A binder for this site has to cover greasy leucine, isoleucine, methionine and aromatic side chains that lie among serines, lysines and a glutamate. Burying nonpolar surface is favorable, but polar groups covered along with it need partners to replace the water they lose. The target is a DUF6848 domain-containing protein from Eubacteriales, and the binder is a 74-residue minibinder.

Target sequence: MEDKSKEKSLKVEELKKKYGKLYEIKTEIEPRGEYETVAMLFYFKKPKTSSFNRYIRDMSKDSIRAMNNFVRDNIIEEQLEEIESQLEKYPALGLGVGEKLLSMLGLPKTTNFKLL

Starting binder: SAKEALEEYIERAREKVEKGEEVPPGILTFFAVAYKHSKELAREFAEKMREILPPDSPRLRLVDFFARIFLAQN

This is the structural model for those sequences.
Amino acid sequence: MEDKSKEKSLKVEELKKKYGKLYEIKTEIEPRGEYETVAMLFYFKKPKTSSFNRYIRDMSKDSIRAMNNFVRDNIIEEQLEEIESQLEKYPALGLGVGEKLLSMLGLPKTTNFKLL
Amino acid sequence: SAKEALEEYIERAREKVEKGEEVPPGILTFFAVAYKHSKELAREFAEKMREILPPDSPRLRLVDFFARIFLAQN
């Protein structure tokens, strides 16, 4: 019998049934002037090509808004209200989370990249 | 100015790496700021990040990827 961490496993398995593959992103935020960190855990859908292309198109205009929109596009519905609240509290949150999500999409390695 | 903002980010990033810490979030935002100013400034920013970041850093891979998209890799 599988008794360990049933509540956590069941929640994740339900989300996987609904969304398919999930991207789990853990992040830590240091509140302004505080010594303790706030840890957060967010789940994302696989970004559609249209969401990725929107980010590329918009990032040179307003890169903060472009990344926040990319995050909003791709977070699971169950966490949208939570992440909107946290984005208001922590202006850098979207940049960190969105950059992590982008890095998980299988971008080309830089091992053969020549210096620009 | 854009150049002052980029220099500030670069110095903070250098300090973080020297301490063994992750660079501040927003590396793609600062790349975009550089690019909006000029392709040359964006190229210089990417070069600075390559000097600062570990060779296999996920953050460096992001900057290099977007540099390829926006700078044509001449």
């Amino acid at each position: 019998m599988e008794d360990k961490s049933k509540e956590k496993s069941l929640k994740v398995e339900e989300l996987k049934k609904k969304y398919g593959k999930l991207y789990e992103i853990k992040t830590e935020i240091e509140p302004r002037g505080e010594y303790e960190t706030v840890a957060m855990l967010f789940y994302f859908k696989k970004p559609k090509t249209s969401s990725f292309n929107r980010y590329i198109r918009d990032m040179s205009k307003d890169s903060i808004r472009a990344m926040n929109n990319f995050v909003r596009d791709n977070i699971i519905e169950e966490q949208l209200e939570e992440i909107e609240s946290q984005l208001e509290k922590y202006p850098a949150l979207g940049l960190g989370v969105g950059e992590k999500l982008l890095s998980m999409l299988g971008l080309p390695k830089t091992t053969n990249f020549k210096l620009l | 100015s854009a150049k002052e903002a980029l220099e500030e980010y670069i110095e903070r990033a250098r300090e973080k790496v020297e301490k063994g810490e992750e660079v501040p979030p927003g590396i793609l935002t600062f790349f975009a700021v550089a690019y909006k100013h000029s392709k040359e400034l964006a190229r210089e920013f990417a070069e600075k990040m390559r000097e600062i970041l570990p060779p296999d850093s996920p953050r460096l891979r992001l900057v290099d990827f977007f540099a390829r998209i926006f700078l044509a890799q001449n």

At the start, the binder's helix 2 and the loop before it meet the target around Y55, M59, S63 and E99, while helix 4 reaches F52, I56, L102 and the loop containing L107. Each trial makes one binder mutation and compares it with the baseline, the best design so far. All structures and effects described here are model predictions that no experiment has tested.

## Trial 1: R43K

The binder's R43, in helix 3, has no lasting contact with the target. Exchanging it for lysine is predicted to be tolerated. K43 also stays clear, as might be expected of a conservative swap outside the interface. Binder F65 picks up target F113, but the baseline is unchanged.

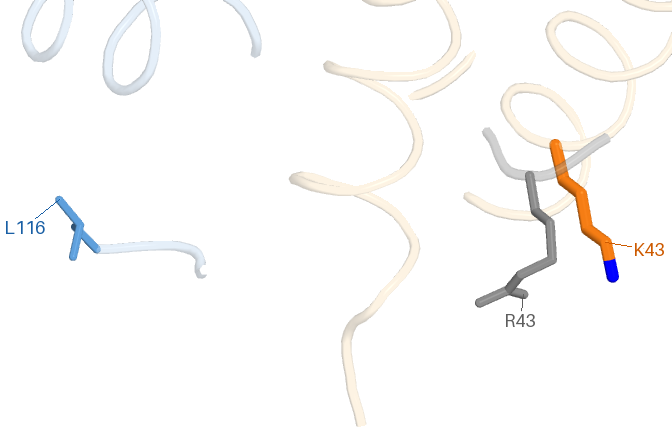
R43K is shown near target L116, with the old side chain in gray, the new one in orange and target residues in blue. Only one of the repeated predictions is pictured each time, with dashes for its possible hydrogen bonds; the text goes by what most predictions agree on, which may be fewer bonds.

## Trial 2: R61I

In helix 4, R61 only grazes target L107, P108 and K109. Isoleucine here is predicted to be neutral and is not kept. It merely brushes target T111, so neither side chain appears to contribute much.

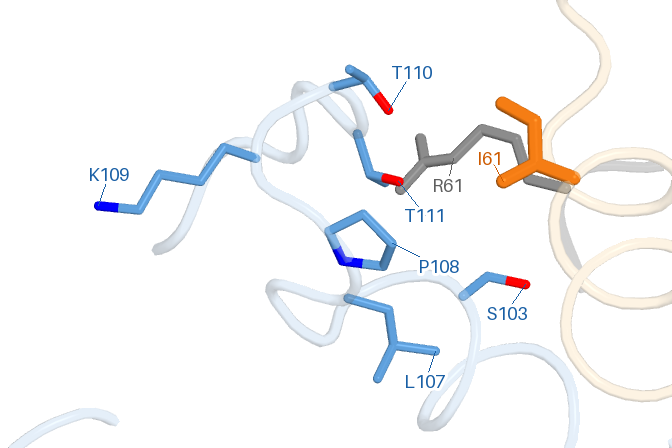
R61I is shown with target S103 and the stretch from L107 to T111.

## Trial 3: R68Y

R68, further along helix 4, makes glancing contact with target P108. The prediction for tyrosine is that it is tolerated, with no real gain. Its ring does lie against target F113 and L115, a reminder that added contact need not improve a design. Arginine stays.

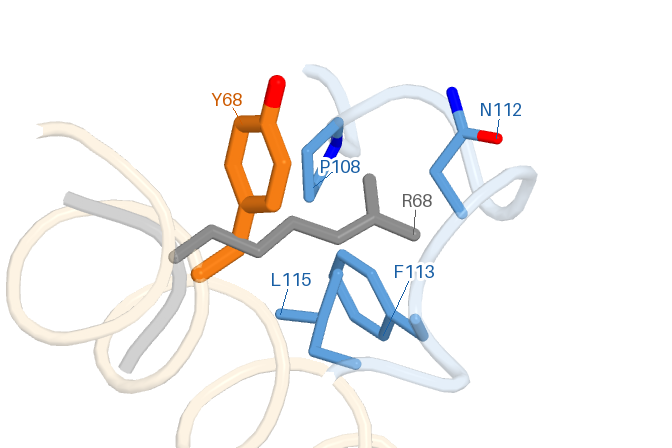
R68Y is shown with target P108, N112, F113 and L115.

## Trial 4: F70W

The binder's F70 rests on target I56 and M59. Enlarging it to tryptophan is predicted to make little difference. W70 keeps M59 and trades I56 for S60 and L115, while binder F65 and R68 add contacts around target T110. The changes may roughly cancel, and phenylalanine is retained.

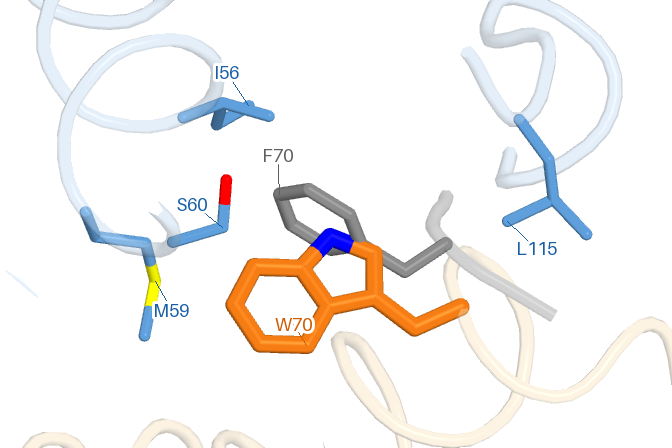
F70W is shown with target I56, M59, S60 and L115.

## Trial 5: D64A

D64, in helix 4, sits against target T110. Trimming it to alanine is predicted to be tolerated. A64 meets target F113 instead, suggesting that the carboxylate is dispensable. The baseline stays as it is.

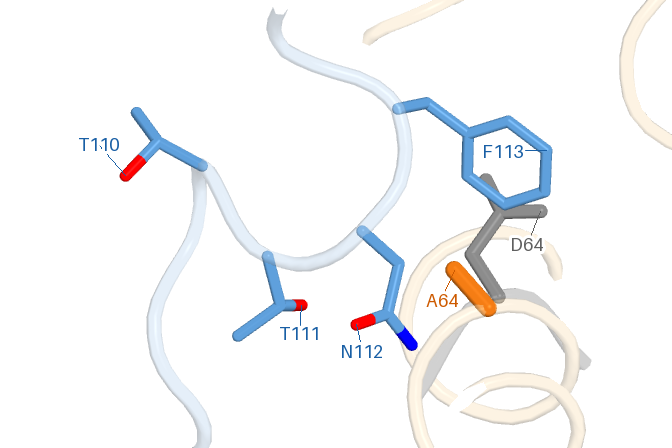
D64A is shown with target T110, T111, N112 and F113.

## Trial 6: R50Y

From helix 3, R50 just reaches target T110 and F113. With tyrosine in its place, the predicted effect is neutral. Y50 finds no steady partner, and the arginine's faint contacts were probably worth little. The mutation is not carried forward.

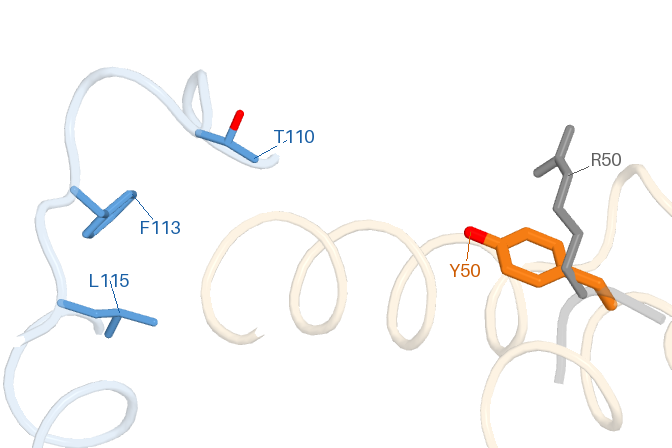
R50Y is shown with target T110, F113 and L115.

## Trial 7: R59Y

The binder's R59, in helix 4, forms a salt bridge with target E99. Replacing it with tyrosine is predicted to be highly advantageous, and this becomes the baseline.

Y59 lies against E99. Elsewhere, binder P25 gains contact with target G96, I27 with E99, and P58 with S103. An exposed salt bridge often yields little because water competes for both charges. The ring may do more by covering the glutamate and letting the neighboring loop settle closer.

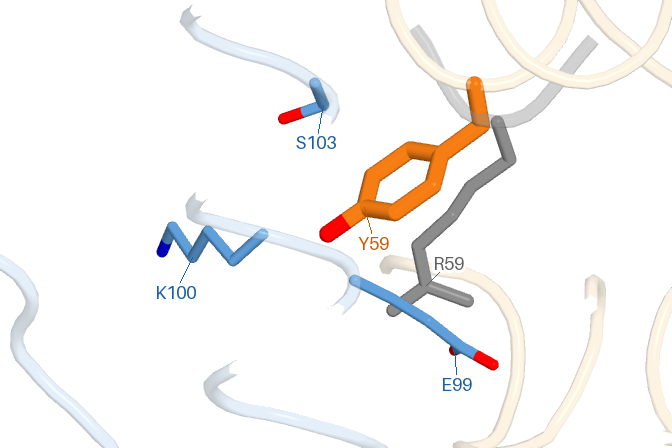
R59Y is shown with target E99, K100 and S103.

## Trial 8: L62A

L62, in helix 4, nestles against target L102 and S103. Shortening it to alanine is predicted to be severely damaging, so leucine stays. A62 hardly reaches target L107. Although binder F66 gains target F52, P25 loses L95 and G96, and I27 loses its packing on E99. The leucine probably fills a space that also sets how the loop is seated.

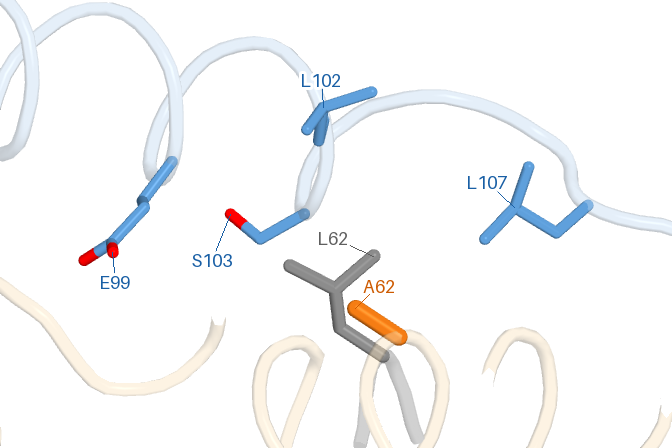
L62A is shown with target E99, L102, S103 and L107.

## Trial 9: R50Q

In the current baseline, R50 has no persistent target contact. Glutamine is predicted to be tolerated and is not adopted. Q50 is likewise unengaged, and the hydrogen bond from binder T29 to target S63 disappears without evident cost. Together with R50Y, this suggests a permissive position.

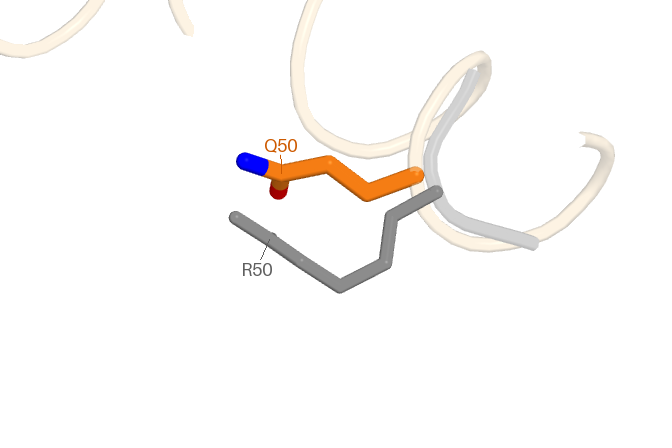
R50Q is shown with no target residue close enough to be drawn.

## Trial 10: G26D

G26, in the loop before helix 2, hydrogen-bonds to target E99 through its backbone. Aspartate here is predicted to do heavy damage and is rejected. D26 only skims L95 and E99, the backbone bond is gone, and binder P25 and I27 lose their packing on L95 and E99, respectively. A side chain may crowd this loop, and a negative charge beside E99 could add repulsion.

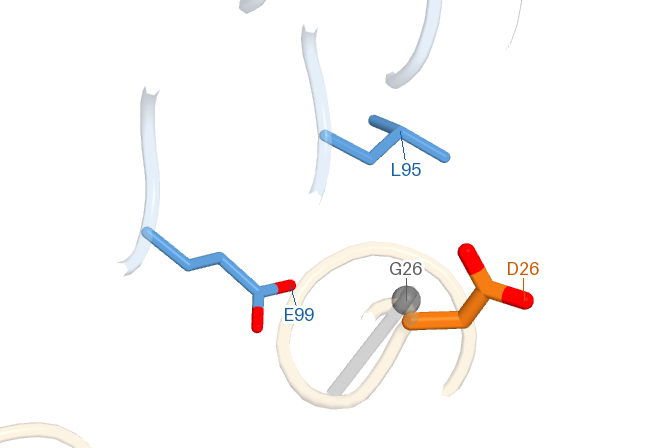
G26D is shown with target L95 and E99.

## Trial 11: L28E

Near the start of helix 2, L28 lies against target Y55 and E99 and makes a backbone hydrogen bond to E99. A change to glutamate is predicted to be very damaging, and leucine is kept. The complex cannot be modelled with confidence, so no new contacts can be described. Plausibly, a carboxylate is badly suited to a partly nonpolar space next to another acid.

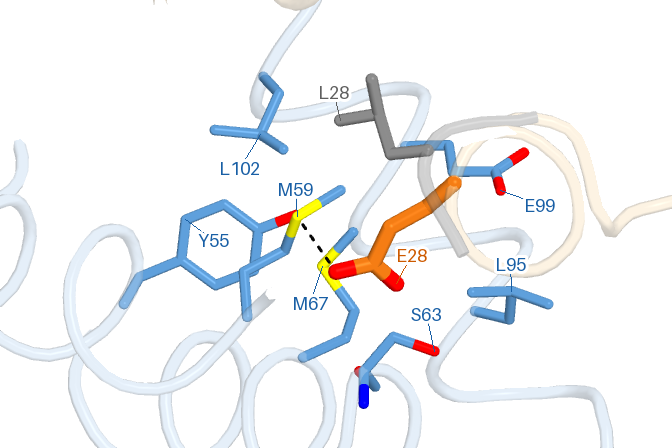
L28E is shown with target Y55, M59, S63, M67, L95, E99 and L102.

## Trial 12: T29H

The next binder residue, T29, touches target S63 and hydrogen-bonds to it. For histidine the prediction is strongly advantageous, and the baseline now carries T29H/R59Y.

H29 preserves the bond to S63, reaches target I64 and L95, and adds a backbone hydrogen bond to E99. Binder I69 also gains target L115. Imidazole offers both polar nitrogens and a flat face, which likely suits a serine with hydrophobic neighbors.

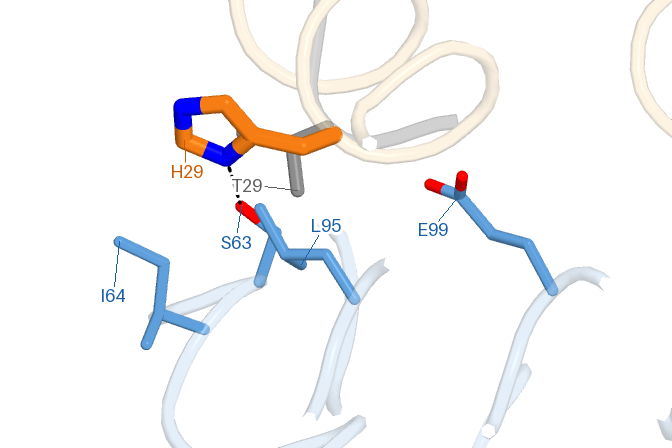
T29H is shown with target S63, I64, L95 and E99.

## Trial 13: R68K

The binder's R68 now leans on target T110. Lysine is predicted to be tolerated, leaving the baseline in place. K68 makes the same contact, while binder I69 shifts from target L115 to L116. With arginine, tyrosine and lysine faring alike, this position seems undemanding.

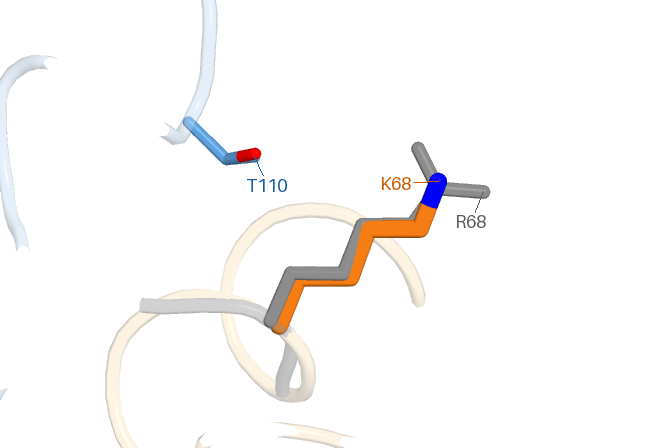
R68K is shown with target T110.

## Trial 14: G26A

G26 still makes its backbone hydrogen bond to target E99, and alanine adds only a methyl group. This mutation is predicted to be severely damaging, so glycine remains.

A26 keeps the bond and touches target L95, but binder P25 loses L95 and G96, and I27 no longer packs on E99. Charge therefore cannot be the whole explanation at this position. Both aspartate and alanine probably disturb a loop that needs glycine's small size or backbone freedom.

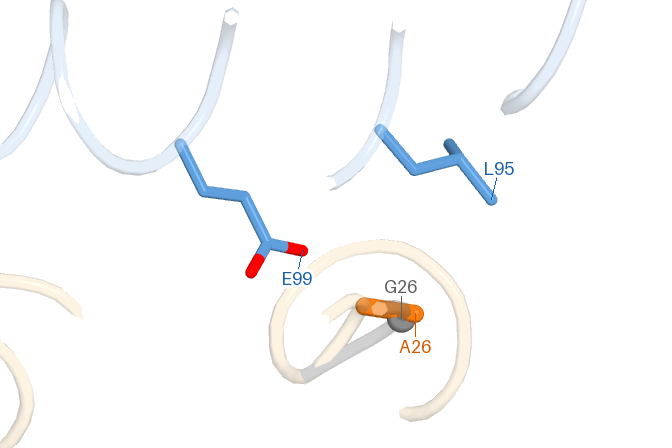
G26A is shown with target L95 and E99.

## Trial 15: P24H

P24, in the same binder loop, has only fleeting contact with target E99. Substituting histidine is predicted to cause major damage, and proline is retained. H24 has no steady target partner, and binder I27 loses its packing on E99. Direct contacts explain little here, but proline's rigid backbone may hold the loop in shape.

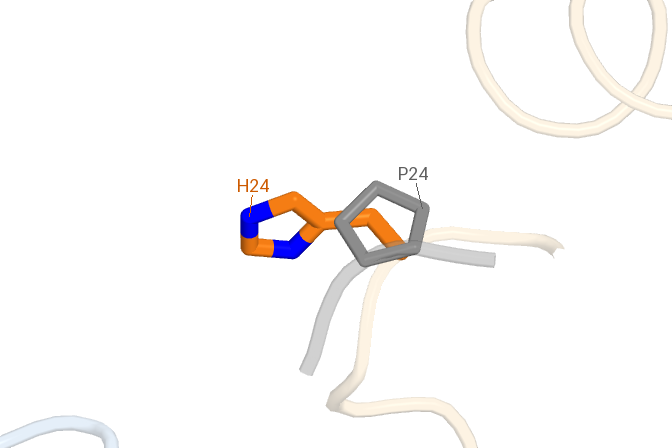
P24H is shown with no target residue close enough to be drawn.

## Trial 16: L28Y

L28 continues to rest on target Y55 and E99, with its backbone bonded to E99. Tyrosine is predicted to be plainly damaging and is not kept.

Y28 holds on to E99, touches target L102 and hydrogen-bonds to S103, but gives up Y55. Binder L62 loses S103, and F66 loses Y55. The larger ring seems to displace its neighbors. Considering glutamate too, this space appears to prefer a nonpolar side chain of leucine's size.

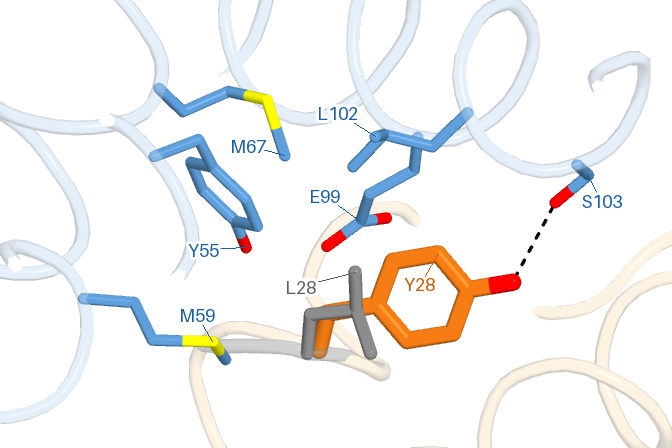
L28Y is shown with target Y55, M59, M67, E99, L102 and S103.

## What the target asks of a binder

The best design overall is T29H/R59Y, predicted to be far better than the start, with a confidently modelled interface.

Final binder: SAKEALEEYIERAREKVEKGEEVPPGILHFFAVAYKHSKELAREFAEKMREILPPDSPYLRLVDFFARIFLAQN

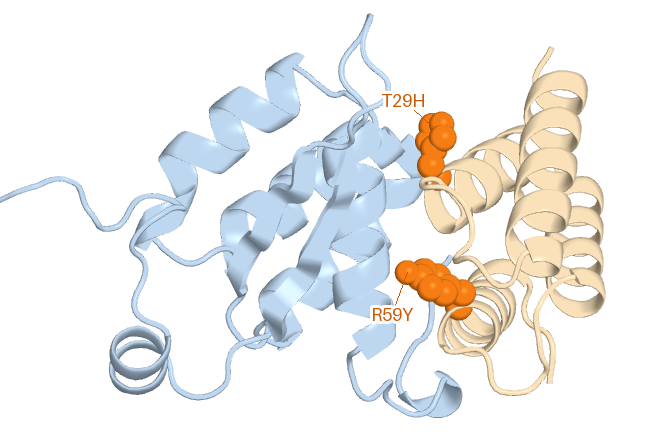
The final complex is shown with the target in pale blue, the binder in pale orange and the side chains that differ from the start as orange spheres.

The predictions favor a binder that surrounds target E99 with backbone hydrogen bonds, here from residues 26 to 29. That arrangement appears to need proline at binder position 24 and glycine at 26, with P25 lying on target A92, L95 and G96. Tyrosine at 59 is preferred to a salt-bridging arginine, and histidine at 29 serves both target S63 and the nonpolar I64 and L95.

Leucine is favored at binder position 28, against target Y55, and at 62, against L102, S103 and L107. Binder F65, F66, I69 and F70 cover the hydrophobic surface that includes target F52, I56, M59, F113 and L115, although only position 70 is varied, and it also accepts tryptophan. Binder positions 43, 50, 61, 64 and 68 tolerate the substitutions tried without benefiting.

The predictions argue against placing acids beside target E99, adding a side chain at binder position 26, replacing the proline at 24, enlarging the leucine at 28 or shrinking the one at 62.